The target was a eukaryotic cytochrome c oxidase subunit, with the sequence: MTVKLETAPRDRRVPTQNQAKACYMYYNSWHQCKYDFSEDEPQCKKLNTWAHAMCPDEWFERWEAQREAGTYAGPVPGEKEGGH

The starting binder was a nanobody, numbered sequentially along its chain: QVQLVESGGGSVQAGGSLRLSCAASGNVSRIEEMGWFRQGPGKEREGVASIYTQLGKTYYTDSVKGRFTISQDNAKNTIYLQMNSLKPEDTAMYFCAGARYVILDEITEKYYAYWGRGTQVTVSS

Modelled complex:
Amino acid sequence: MTVKLETAPRDRRVPTQNQAKACYMYYNSWHQCKYDFSEDEPQCKKLNTWAHAMCPDEWFERWEAQREAGTYAGPVPGEKEGGH
Amino acid sequence: QVQLVESGGGSVQAGGSLRLSCAASGNVSRIEEMGWFRQGPGKEREGVASIYTQLGKTYYTDSVKGRFTISQDNAKNTIYLQMNSLKPEDTAMYFCAGARYVILDEITEKYYAYWGRGTQVTVSS
Repeated sequence: MTVKLETAPRDRRVPTQNQAKACYMYYNSWHQCKYDFSEDEPQCKKLNTWAHAMCPDEWFERWEAQREAGTYAGPVPGEKEGGH
Repeated sequence: QVQLVESGGGSVQAGGSLRLSCAASGNVSRIEEMGWFRQGPGKEREGVASIYTQLGKTYYTDSVKGRFTISQDNAKNTIYLQMNSLKPEDTAMYFCAGARYVILDEITEKYYAYWGRGTQVTVSS
């Protein structure tokens, strides 16, 4: 068994405007997909993978903390449209 | 509270063209992806084309690639399906659909939450 250490910085973690928009959309889509189906749904897993690949870890962690605190500014599944 | 309304269906001879439109109204900010589905006589409904509204990224089922083009006019909250080189096999009820999230690498009915009533396309030989 080889222990893998991930040391190299990834330039993909400094997103352009289009990459940042894609990151935001994949991240929000992942949460909506999980709400509609489950974490095990293949499309939801794919969205999680693409969100992690596109989003800086710091953004992902910040948004998850904001969701837990109820302060996330983006779409929250079940809000509006009568979803509670 | 999203409404999708299709238009542009009709009858045409094989080799002809038609352009479908789908106007979205209501809380359109809920829609991340829009697409076209079709259901032919005696067949199950199948995905045709989809567009990722904020980035303009498109996806097509293999049977329509090169003949159909999906596009959008975000100012009018409308998507279009330009159908060229039509074949009798394209005869179907065409439905506009919207999803609350991005759908990667497929056009699959179960991921779409909002549906129009459909518009009939008939291609005669």

All structures and effects on binding described here were computed, not measured.

The first mutant, K57W+V102F+E106H, was predicted to bind more weakly than the starting design, our initial reference. Binder V102 had rested against target Y26 and made a backbone hydrogen bond to target S29, binder E106 had hydrogen-bonded to target Q43, and binder K57 had only grazed target W50. The mutant could not be placed reliably on the target, and no single edit could be blamed.

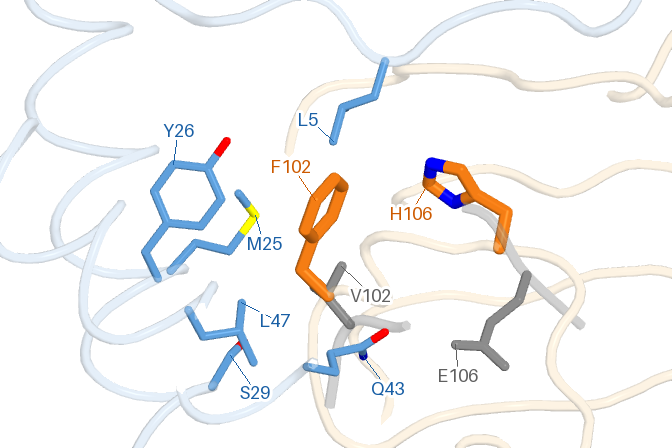
V102F and E106H near target Y26, S29 and Q43, with old side chains in gray, new ones in orange and target residues in blue. Dashes in these pictures mark polar contacts in a single prediction; a bond that most other predictions lack is treated as absent in the text.

Q54Y, in CDR2, left predicted affinity about where it was. The glutamine had made a backbone hydrogen bond to target K21 and touched target M25, whereas the tyrosine simply lay against K21. With other contacts both gained and lost, the trade looked even, and the reference stayed.

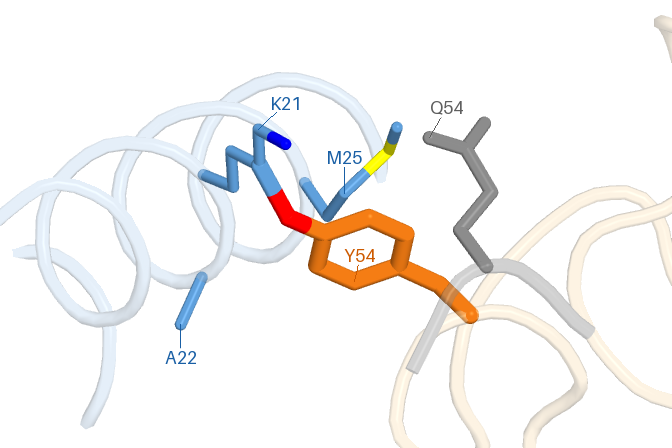
Q54Y beside target K21, A22 and M25.

With L104G, in CDR3, predicted affinity was lower. The leucine had nestled among target Y26, K46, L47 and W50, its backbone hydrogen-bonded to target Q43. No dependable bound structure emerged for the mutant, but glycine, lacking a side chain, would presumably have left this largely hydrophobic pocket empty.

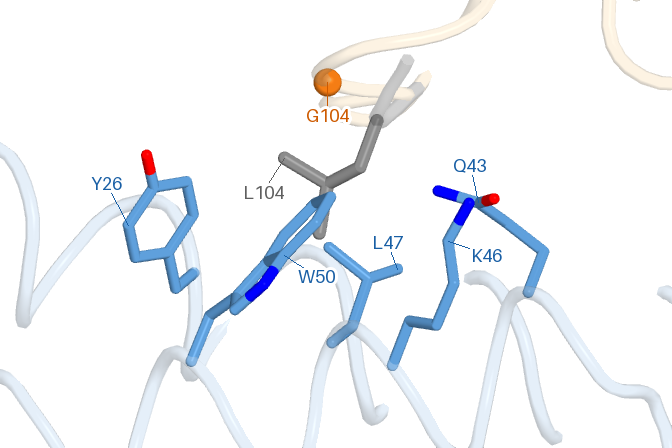
L104G among target Y26, Q43, K46, L47 and W50.

Y52W+R100H+K110W was predicted to weaken binding. In the reference, binder Y52 touched target M25, while binder R100 and K110 formed salt bridges with target D36 and E41, respectively. Removing two positive charges opposite those acids was a plausible cost, although the mutant's position was uncertain and the edits could not be separated.

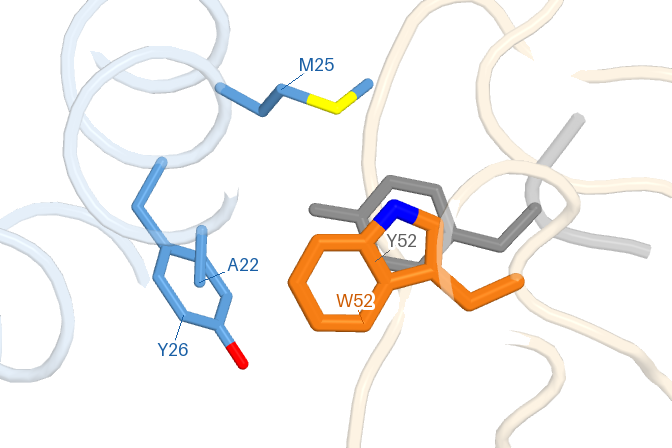
Y52W beside target A22, M25 and Y26.

D105E, in CDR3, was predicted to strengthen binding greatly. The aspartate had offered only a salt bridge to target K46. Glutamate, one methylene longer, kept that bridge and also lay against K46 and target W50, while binder I103 and E106 gained packing against target Q43. The extra reach apparently let the loop settle more snugly, and this mutant became the reference.

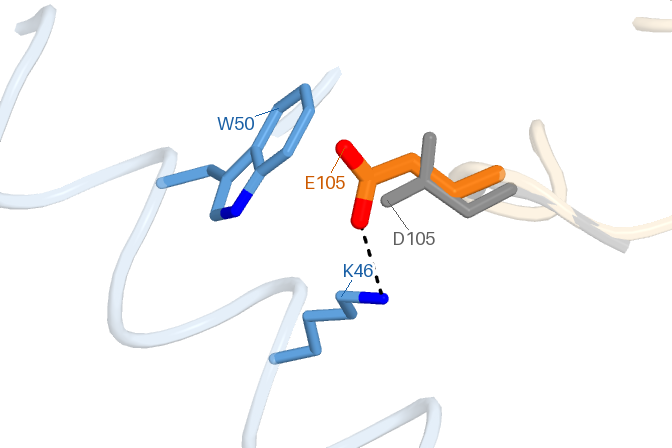
D105E with target K46 and W50.

On this new background, Q54Y lowered predicted affinity. Here the glutamine hardly reached target K21, while the tyrosine contacted both K21 and target M25. Its binder neighbor L55, however, lost those same two partners, so the ring may have displaced useful packing.

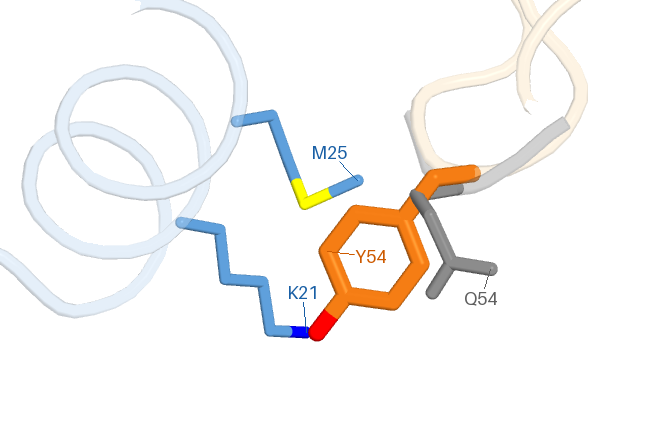
Q54Y with target K21 and M25.

For L104W, predicted affinity was much lower. The leucine had fitted between target Y26, K46, L47 and W50, and with tryptophan there was no trustworthy bound arrangement to inspect. The double ring was probably too bulky for that space.

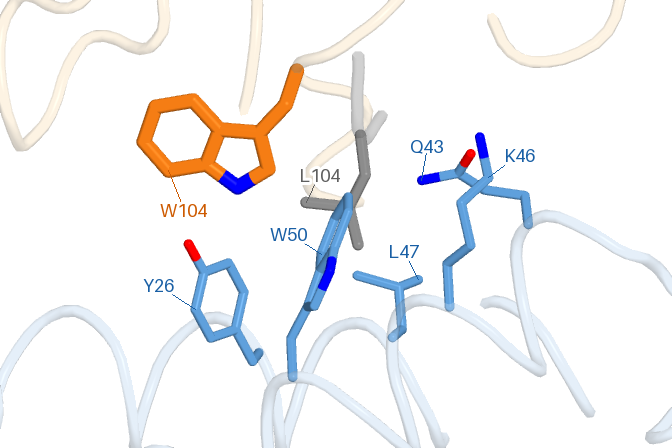
L104W among target Y26, Q43, K46, L47 and W50.

K110R, in CDR3, made no appreciable difference to predicted binding. Like lysine, arginine leaned on target F37 and formed a salt bridge with target E41. Either long, positive side chain seemed to serve, and the reference kept its lysine.

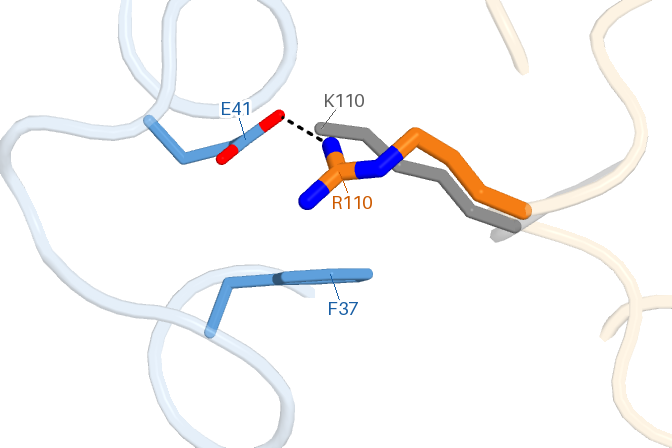
K110R beside target F37 and E41.

Predicted affinity held steady with V102L, also in CDR3. Leucine reproduced the valine's contacts with target M25 and Y26, along with the backbone hydrogen bond to target S29. The site appeared to accept a slightly larger aliphatic group without rewarding it, so valine stayed.

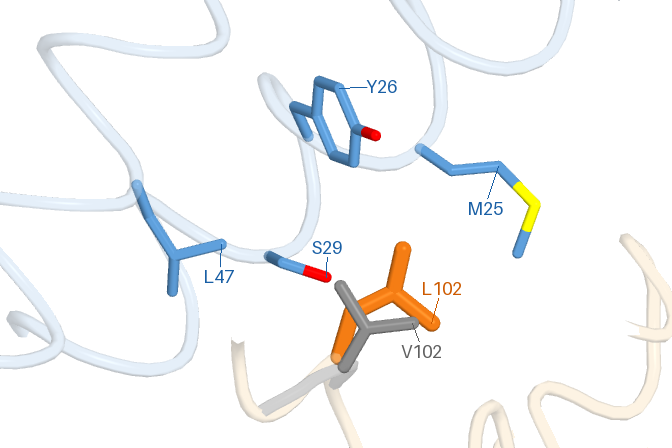
V102L near target M25, Y26, S29 and L47.

E33S+Y101F+E105G was predicted to strengthen binding, and it became the reference. Binder position 33, in CDR1, had no stable contact before or after. In CDR3, F101 kept the tyrosine's contacts with target S29, Q32 and C33 and added target F37, a natural partner for a nonpolar ring. Binder G105 gave up the glutamate's contacts, while binder L104 gained a backbone hydrogen bond to target K46. This mutant alone could not show which edit had helped.

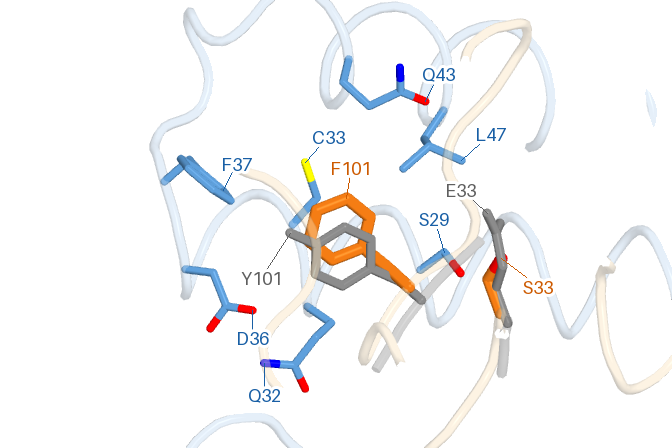
Y101F and E33S, with target S29, Q32, C33 and F37.

L104S was predicted to weaken binding sharply. Of the leucine's four packing partners, serine retained only target W50, and the backbone hydrogen bonds to target Q43 and K46 disappeared. A small polar side chain seemed unable either to fill the pocket or to hold the backbone in place.

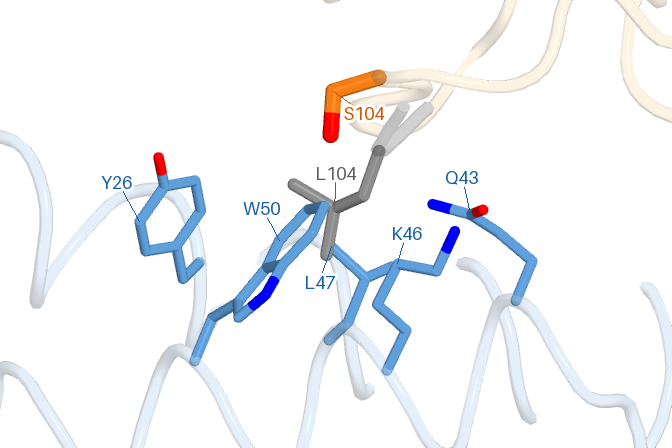
L104S among target Y26, Q43, K46, L47 and W50.

The mutant L104F+K110Y+Y114N had far lower predicted affinity. Binder F104 reached the same four target residues as leucine but lost the backbone hydrogen bond to target K46. Binder Y110 touched target F37 in place of the salt bridge to target E41, and binder position 114 lost only a marginal contact with target E81. The missing charge or a crowded pocket could have been responsible, but neither was tested alone here.

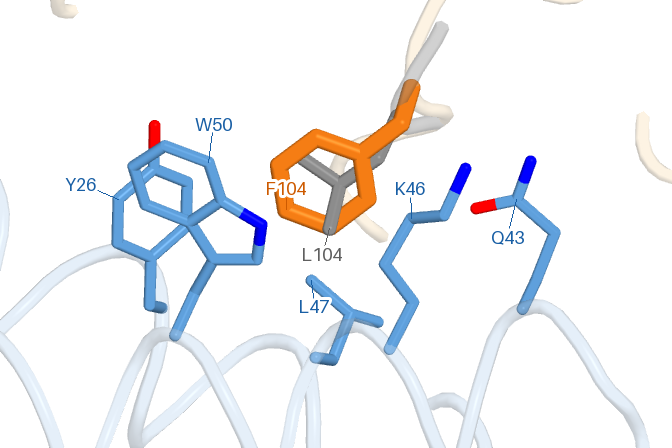
L104F among target Y26, Q43, K46, L47 and W50.

With F101I, predicted affinity was much lower. Isoleucine kept target Q32 and C33 and reached target L47, but it let go of target S29 and F37, and binder L104 lost its backbone hydrogen bond to target Q43. A flat ring apparently spanned this surface in a way that a shorter, branched side chain could not.

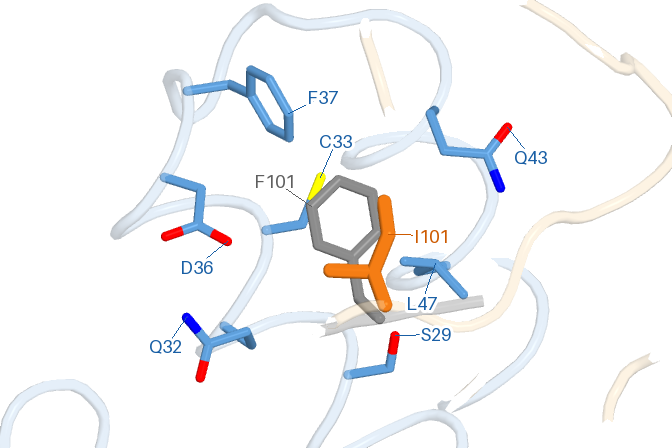
F101I near target S29, Q32, C33, F37 and L47.

G105E raised predicted affinity and was carried into the reference. The restored glutamate recovered its salt bridge to target K46 and its packing against K46 and target W50, although binder L104 lost its backbone hydrogen bond to K46. This suggested that the earlier triple mutant had gained despite its glycine, through E33S, Y101F or both. A favorable group of edits can conceal a costly one.

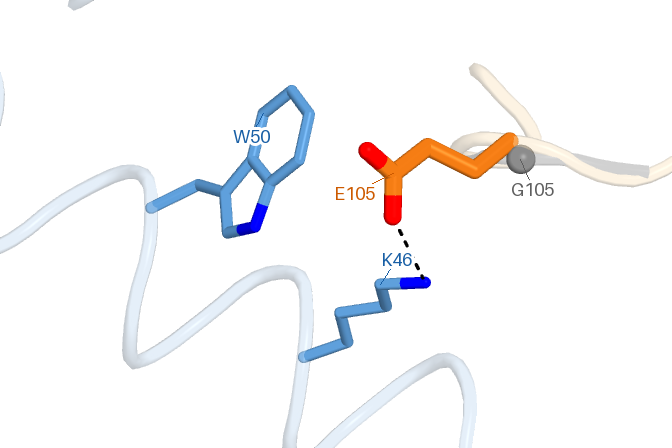
G105E with target K46 and W50.

Y114Q, at the end of CDR3, was predicted to leave binding essentially unchanged. Neither side chain had a lasting contact with the target on this background, which fitted a position outside the interface. The edit was not kept.

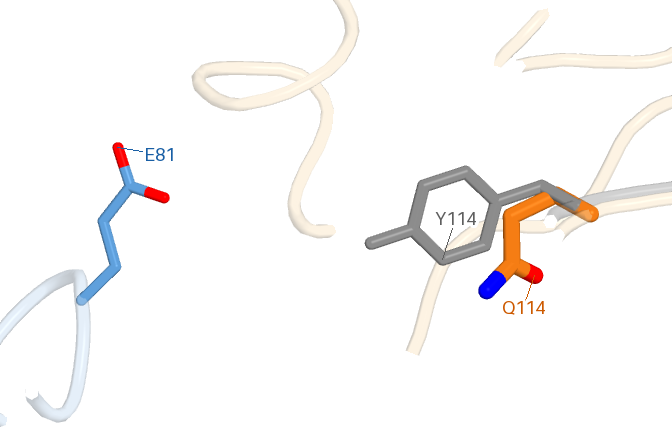
Y114Q with target E81.

With L104M, predicted affinity was about the same. Methionine preserved the contacts with target Y26, K46, L47 and W50 and the backbone hydrogen bond to target Q43, although binder Q54 and E105 lost some packing. A flexible hydrophobic chain of similar size seemed an adequate substitute, but leucine remained in the reference.

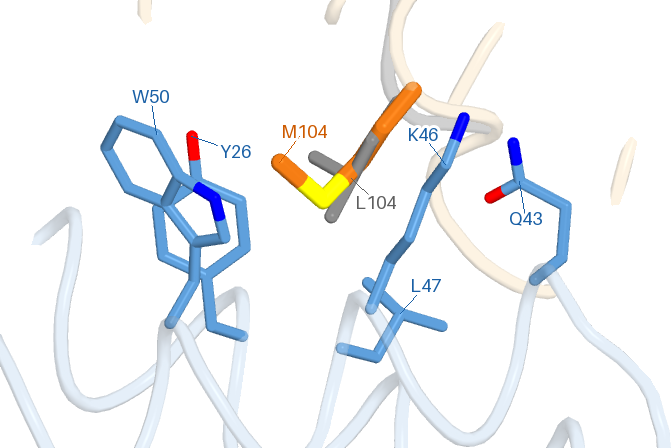
L104M among target Y26, Q43, K46, L47 and W50.

Y111L, in CDR3, was predicted to weaken binding. The tyrosine had lain against target F37, E41 and Q43 and hydrogen-bonded to E41. Leucine kept F37 and Q43 but lost E41 entirely, and binder I103 and E106 no longer packed against Q43. Hydrophobic bulk alone seemed to do only part of the tyrosine's job.

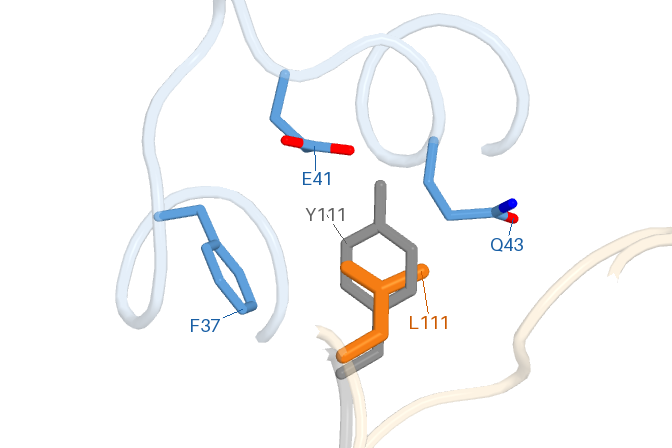
Y111L beside target F37, E41 and Q43.

Y111D gave far lower predicted affinity than the reference. Aspartate touched only target Q43, and binder E106 lost its hydrogen bond to that residue. Besides giving up the ring's contact with target F37, the edit put a negative charge near target E41, which probably repelled it.

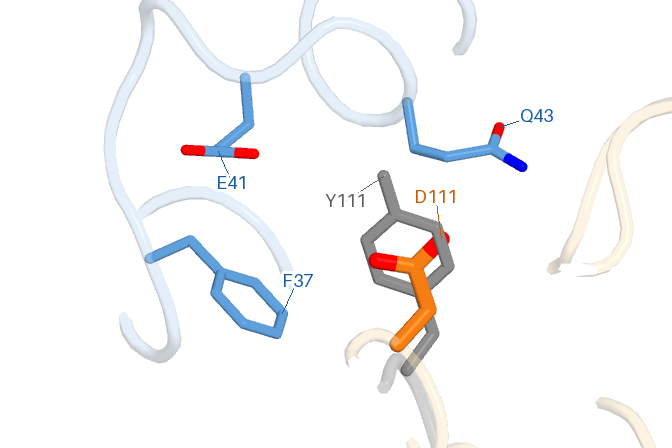
Y111D beside target F37, E41 and Q43.

The best design overall thus carried E33S+Y101F+D105E. Its interface was modelled with confidence, and its predicted affinity was far higher than that of the starting nanobody.

Its sequence was: QVQLVESGGGSVQAGGSLRLSCAASGNVSRIESMGWFRQGPGKEREGVASIYTQLGKTYYTDSVKGRFTISQDNAKNTIYLQMNSLKPEDTAMYFCAGARFVILEEITEKYYAYWGRGTQVTVSS

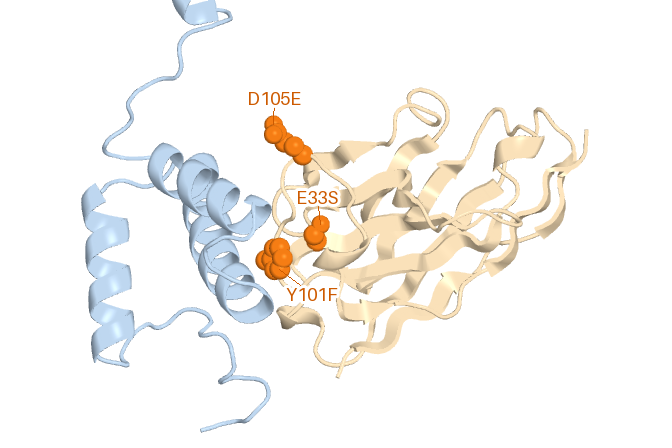
The whole final complex, with the target in pale blue, the binder in pale orange and the E33S, Y101F and D105E side chains as orange spheres.

So what did this target want from a binder? The predictions favored an interface carried mainly by CDR3. They called for a medium-sized hydrophobic side chain at binder position 104, leucine or methionine, among target Y26, K46, L47 and W50, and an aromatic ring at binder 101, across target S29, Q32, C33 and F37. At binder 105 they preferred glutamate, long enough to reach target W50 while pairing with target K46, and at binder 111 tyrosine, able to meet target F37 and hydrogen-bond to target E41.

Around that core, the favored design kept positive charges at binder 100 and 110, facing target D36 and E41, with lysine or arginine serving at 110, and either valine or leucine suited binder 102. The changes to avoid, by these predictions, were glycine, serine or tryptophan at 104, isoleucine at 101, a shorter side chain at 105, and leucine or especially aspartate at 111. Tyrosine at binder 54 was neutral at best.